The target, a cyclophilin-like domain-containing protein from Bacteroidales: MRKLIMMICLMLSVFTPAAQAQLKTTDNQNKTNMESNTIKLTVEGGKTFTVTLEDNSSAQVLKEHLAKRNITVEMNDYGDMEKVGSLGISLPRNDRQTTTGPGDIILYLGNNLVIYYDTNSWNFTRIGKVDGVSTRKEMLDLLGGTGKISVTLSLE

The starting design, a 72-residue minibinder: PSPAERERRYRAGLGYVEPALEELERRLEEAVESGEMSAPEAANYLRNSMKTFELLLEGDPEAATAEALAIV

Backbone model:
Amino acid sequence: MRKLIMMICLMLSVFTPAAQAQLKTTDNQNKTNMESNTIKLTVEGGKTFTVTLEDNSSAQVLKEHLAKRNITVEMNDYGDMEKVGSLGISLPRNDRQTTTGPGDIILYLGNNLVIYYDTNSWNFTRIGKVDGVSTRKEMLDLLGGTGKISVTLSLE
Amino acid sequence: PSPAERERRYRAGLGYVEPALEELERRLEEAVESGEMSAPEAANYLRNSMKTFELLLEGDPEAATAEALAIV
């Protein structure tokens, strides 16, 4: 029993970094895929910013479309909390009860891009999050304030 | 589709959507009065429902009709 416990501890000591690294590597591979999965959003006449994509089929299919061509979305404000516009394509839906905040990127009804600058709670598919944004003001500054905008999505 | 065809499809969908939103609003008011829902929760539900129908009516009026019928 003591030899078996020492053998297990030694195996865990040898593999605890590797076994934890294997479990952590599997989790890190999924997390690394999420962290390496970014796109650019460019506001016409305004700023370009980076979005870190969600690890789901909706975001993956979006990347596949962008690898072929950029997508430009004409967007309007709705409810003083979001910009919304048609993607012009349909993506897989992964809807779940979601509470948004500034910088959240949402797919709605499979074909609408939504950029949140405030809080909303509904059945949404997450696409990603704008890097480096935590407040309404920061997000609106990137979007050029309230009003109609044209936003181009790209891989680069 | 032609501008006239788009208008007809929009109006057909709107004919279902307007009564559905009226019924939804009535149910939300009752839920608030009964305490089943807070006023902020009801306003959130109504705002999101109105956005849904606005988007569907412009892009897919037949889907707007189907969603409206699910309410009533």

The site lay mostly on the target's strands, and the binder met it with helix 2. Binder K51 packed against target Y78 and Y108, formed a salt bridge with E82 and hydrogen-bonded to Y116. To one side, binder N44 and N48 hydrogen-bonded to the target's S121 backbone and N120 respectively, while binder Y45 rested on target W122. To the other, binder L55 and L56 covered a largely hydrophobic patch around target L109.

Nothing was measured in a lab: every structure and outcome here was computed. Each mutant was built from, and compared with, the best design so far, called the reference.

The M50R and A66E mutations together boosted predicted affinity for the target. Binder position 50, on helix 2, only grazed target Y78 as either methionine or arginine, and position 66, on helix 3, had no lasting contact before or after. Nearby, binder E54 began to pack against Y78, which may have helped, but neither mutation could be credited alone. This mutant became the reference.

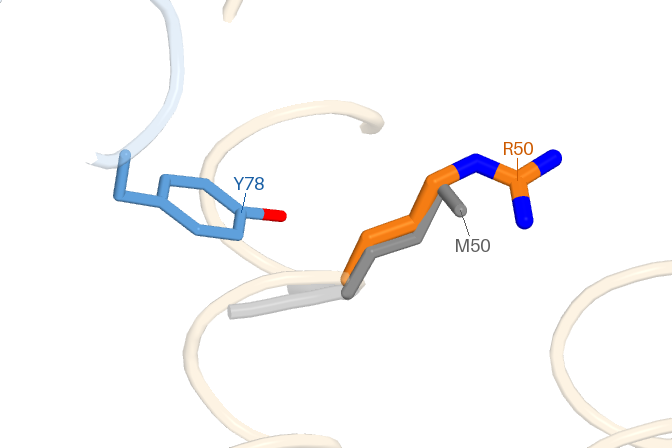
M50R beside target Y78, with the old side chain in gray, the new one in orange and the target's residues in blue. Each close-up shows one of several predicted models, with close polar atoms joined by dashes; the text goes by what most predictions agree on, which may be fewer bonds.

The binder carrying R47F and K51T underperformed the reference in predicted binding. Phenylalanine at 47 kept the contact with target M81 and added Y78 and G79, but lost arginine's hydrogen bond to N120. Threonine at 51 retained only packing on target Y78. It is too short to replace lysine's reach and has no charge to offer target E82, a plausible cost, although the two mutations were not tested separately.

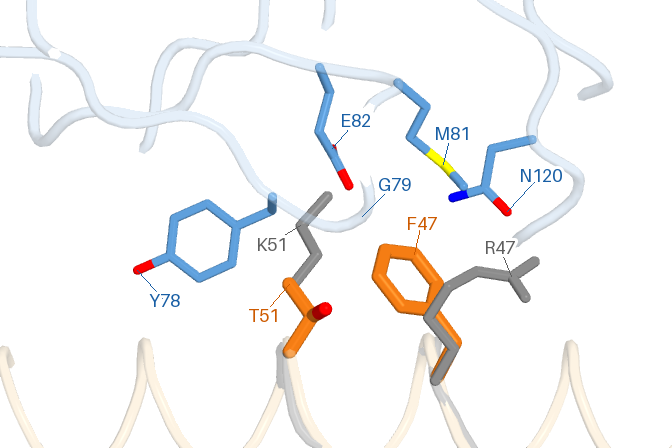
K51T and R47F with target Y78, G79, M81, E82 and N120, the old binder overlaid on the new pose.

By the prediction, R50K made binding weaker. Lysine kept the positive charge and, like arginine, just brushed target Y78. The contacts did not explain the difference, but charge alone seemed not to be what mattered here.

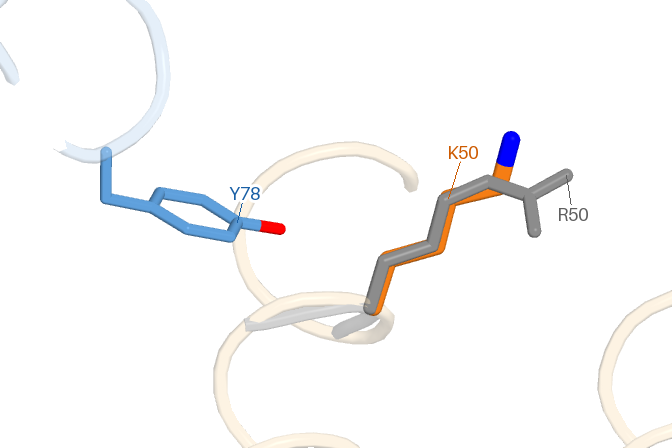
R50K next to target Y78.

Set against the reference, the mutant with R47K, N48R, S49Q and R50G was a far weaker binder in the model, and could not be placed reliably on the target. In the reference, binder R47 and N48 hydrogen-bonded to target N120 and packed on M81 and W122 respectively. A long arginine may not have fitted the asparagine's spot, and glycine tends to destabilize a helix, but any of the mutations could have contributed.

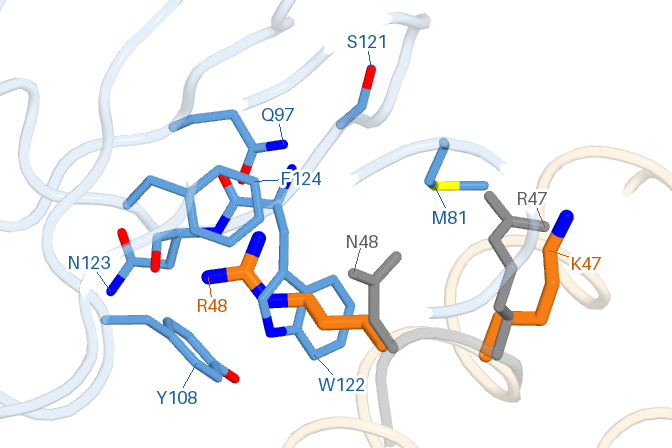
N48R and R47K overlaid on the earlier pose, near target M81, S121, W122 and F124.

The N48E and E54M mutations severely compromised predicted affinity, leaving no trustworthy binding arrangement. Binder E54 had leaned on target Y78, and binder N48 on target W122. Glutamate at 48 is longer, charged and unable to donate a hydrogen bond as asparagine can, so it may have disrupted the pairing with target N120.

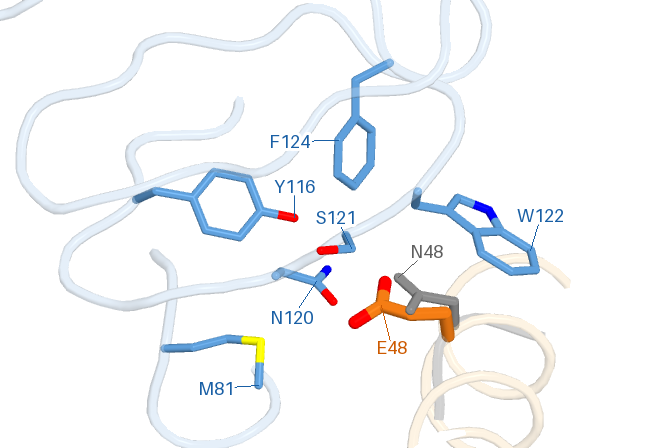
N48E overlaid on the earlier pose, among target Y116, N120, S121 and W122.

The binder carrying E67R outperformed the reference in modelled binding. The glutamate on helix 3 had made no persistent contact, whereas arginine packed against target M11, near the target's N terminus and outside the main site. Its longer side chain probably supplied the reach. E67R was carried forward into the new reference.

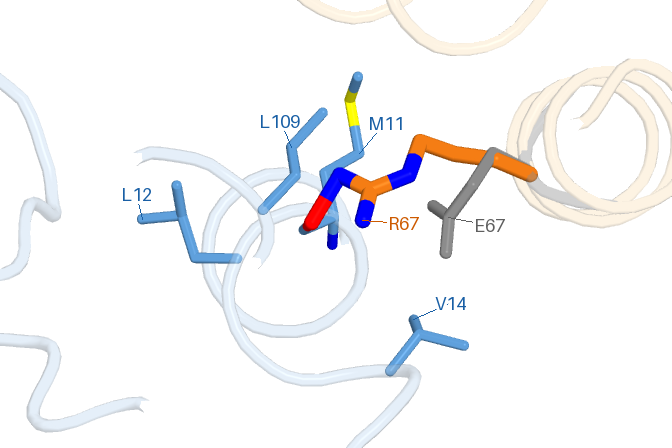
E67R with target M11, L12, V14 and L109, the old binder overlaid on the new pose.

A70Y was predicted to weaken binding. The alanine on helix 3 had no steady partner, and tyrosine reached target M6 and L10. Meanwhile binder T52 stopped packing on target Y108. Extra contact at the periphery may have come at the expense of the fit along helix 2.

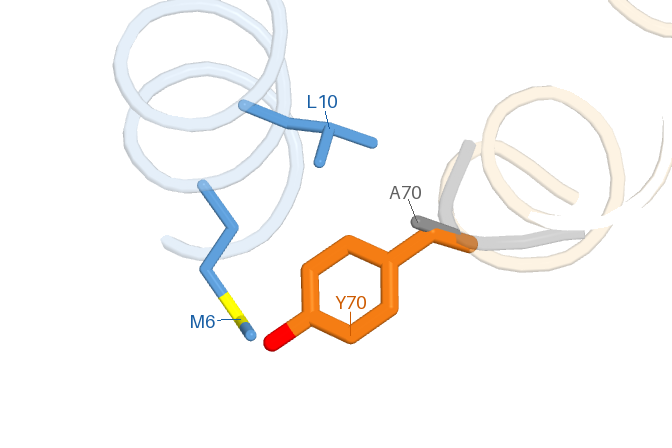
A70Y with target M6 and L10.

Compared with the reference, the R47H and N48Y mutant was computed to be a much weaker binder, with no dependable placement. Binder R47 had lain against target M81, while binder N48 by now hydrogen-bonded to both target N120 and the S121 backbone. A bulky ring seemed unlikely to reproduce that small amide's close polar fit, though the histidine may also have mattered.

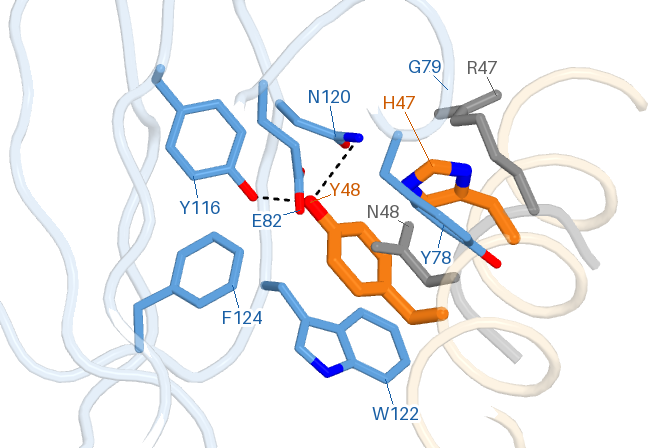
N48Y and R47H near target Y78, E82, Y116, N120 and W122.

Together, T52W, E66V, R67W and A70F sharply cut predicted affinity, and the model found no convincing complex. Binder T52 had hydrogen-bonded to target Y108 and packed against Y108 and L109, so tryptophan there may have crowded the interface. The other mutations made helix 3 much more hydrophobic and removed the arginine that had touched target M11.

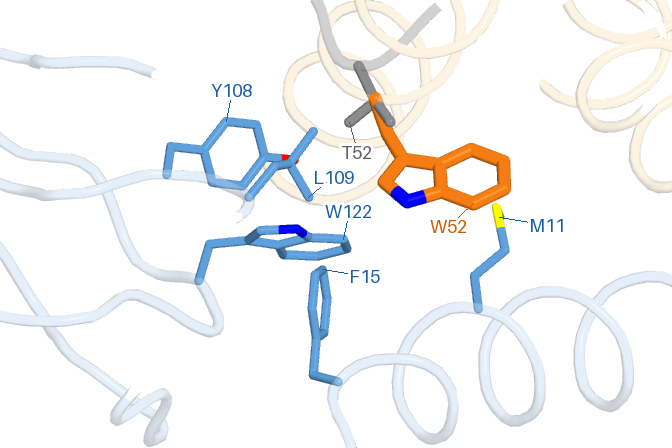
T52W among target M11, F15, Y108, L109 and W122.

The binder carrying E66Y fell short of the reference in predicted binding. Neither glutamate nor tyrosine at this helix 3 position held a contact with the target, so the interface offered no explanation.

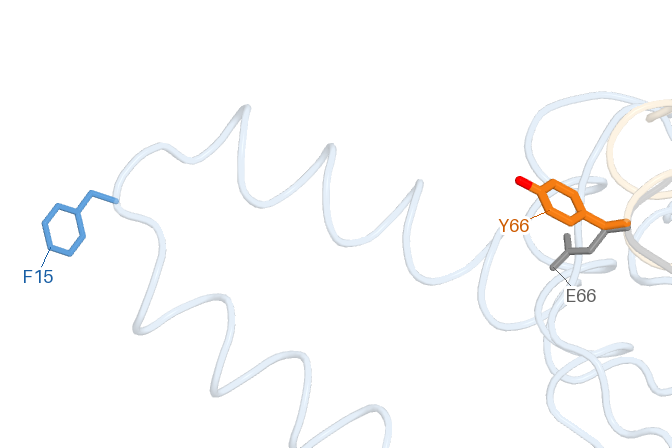
E66Y with target F15.

On this prediction, Y45M made binding weaker. Methionine on helix 2 touched the same target residues as tyrosine, I8 and W122. Elsewhere, binder L24 picked up target M7 and binder T52 lost its packing on target Y108. A flat aromatic ring may have suited the target's tryptophan better than a flexible chain did.

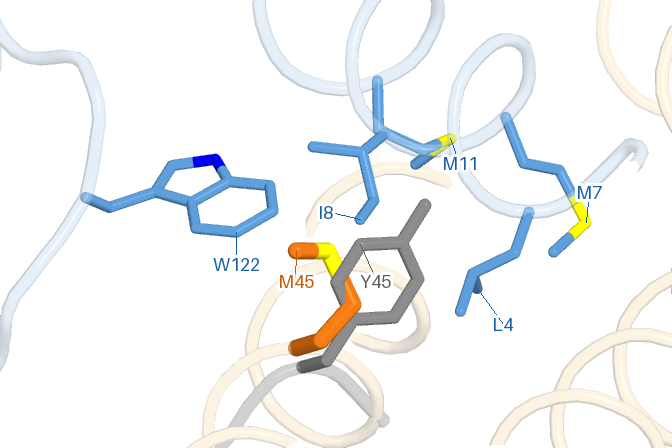
Y45M with target L4, M7, I8, M11 and W122.

The mutant combining M37Y, R50I, F53M and E66Y was a far weaker predicted binder than the reference, and its position on the target was uncertain. Binder M37, in a loop, had touched target M1, while the other three positions had little or no contact. E66Y had already been unfavorable alone, and replacing F53 might have disturbed the binder's own packing, but the contacts did not account for so large a drop.

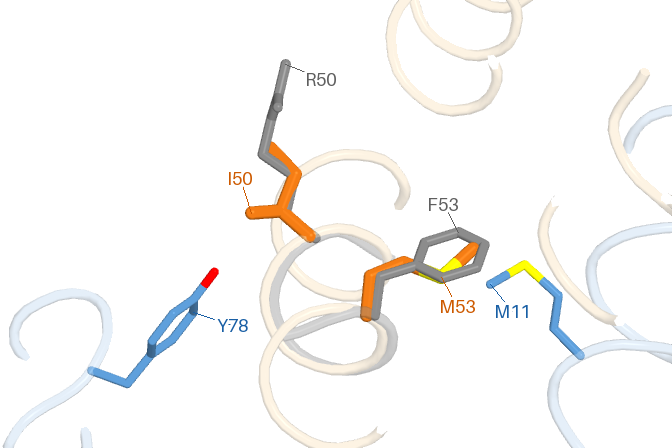
R50I and F53M overlaid on the earlier pose, with target M11 and Y78.

The E54D and E66D mutations left predicted affinity about the same. Both kept the negative charge on a shorter side chain. Binder D54 still packed on target Y78 and added a hydrogen bond to it, while position 66 remained without a partner. Binder T52 again lost its packing on target Y108, so that loss did not always signal a worse design. The reference stayed as it was.

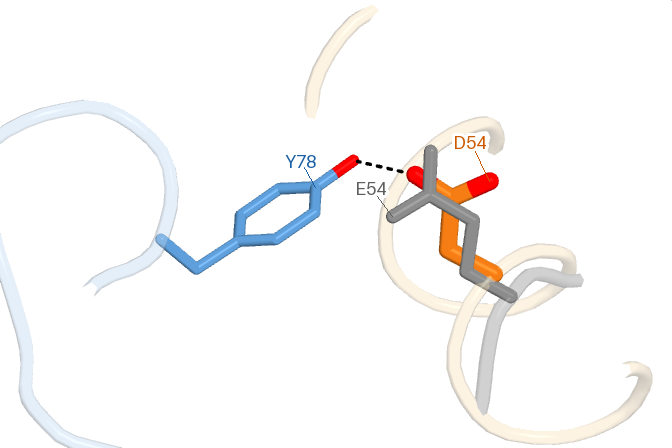
E54D beside target Y78.

The binder carrying K51R, F53L, R67E and I71V fell far below the reference in modelled binding. Arginine at 51 kept the salt bridge to target E82 but lost lysine's hydrogen bond to Y116, suggesting that the shape of the charged tip mattered. Binder E54 also came away from target Y78. Binder E67 touched target M11 and F15, though it undid an earlier favorable mutation. Position 71 still met target M7, and position 53 still had no steady contact.

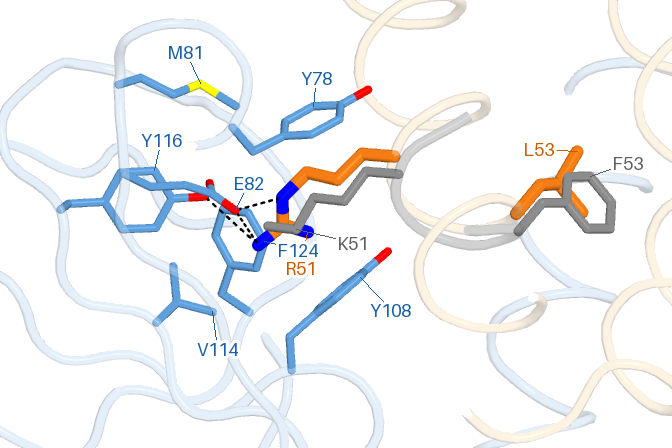
K51R and F53L with target Y78, E82, Y108 and Y116.

L24R, L28Y, E36R and R67Y were together predicted to make binding much weaker. The binder sat differently on the target. Positions 24 and 28, on helix 1, left target L4: the arginine formed a salt bridge with target D118, and the tyrosine engaged G79 and D80. Binder position 67 moved from target M11 to the region around T99, and position 36 lost its slight touch on target M1. These reasonable-looking contacts apparently did not make up for the original arrangement.

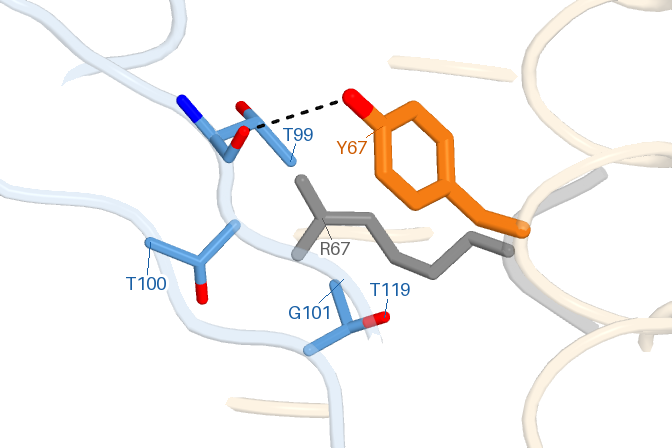
R67Y with target T99, T100, G101 and T119, the old binder overlaid on the new pose.

Set against the reference, the L24W mutant was a far weaker binder in the prediction. Leucine had only skimmed target L4, whereas tryptophan packed on M7, I8 and M11. However, binder N48 lost its hydrogen bond to the target's S121 backbone. The large ring on helix 1 may have strained the fit at the main site.

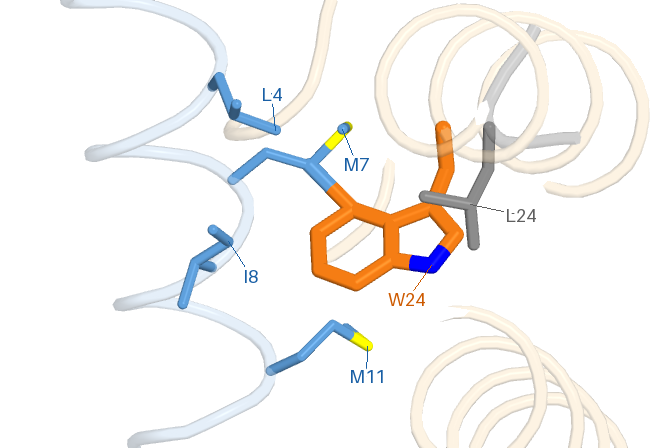
L24W among target L4, M7, I8 and M11.

The E36A, R47Y, E58Q and T65R mutations raised predicted affinity, and the binder shifted on the target. Where binder R47 had packed only on target M81, tyrosine also lay against Y78, G79 and N120, and hydrogen-bonded to E82 and the Y78 backbone. A ring tipped with a hydroxyl suits such a mix of nonpolar and polar groups. Binder A36, Q58 and R65 made no lasting contacts, and binder E54 lost its packing on target Y78. R47Y was thus the likeliest contributor, though it was never tested alone. All four mutations were kept.

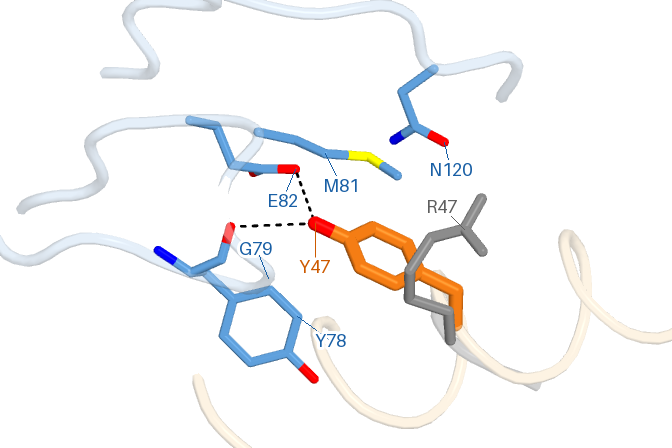
R47Y with target Y78, G79, M81, E82 and N120.

That mutant was the best design overall, predicted to bind far better than the start and with a confidently modelled interface. It carried E36A, R47Y, M50R, E58Q, T65R, A66E and E67R: PSPAERERRYRAGLGYVEPALEELERRLEEAVESGAMSAPEAANYLYNSRKTFELLLQGDPEAARERALAIV

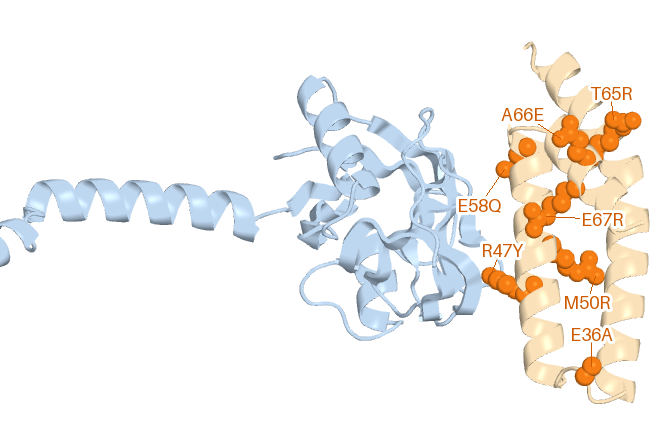
The final complex, with the target in pale blue, the binder in pale orange and side chains that differ from the start as orange spheres.

Against this target, the predictions favored an interface carried by helix 2. At its center they favored lysine at binder position 51, reaching target E82 and Y116, and asparagines at 44 and 48 for the target's N120 and S121. Every mutant that altered 48 or 51 fared worse, though always alongside other mutations. Tyrosine was preferred to methionine at binder position 45, against target W122, and the best design had another tyrosine at 47, spanning target Y78, M81 and E82. It also kept a small hydroxyl-bearing threonine at 52 for target Y108, and leucines at 55 and 56, never varied, against target L109.

Away from that core, the predictions favored arginine over lysine at binder position 50 and over glutamate at 67. They disfavored large aromatics at binder positions 24, 66 and 70, even where these added contacts, and combinations that put bigger side chains in place of the binder's compact polar N48 or T52.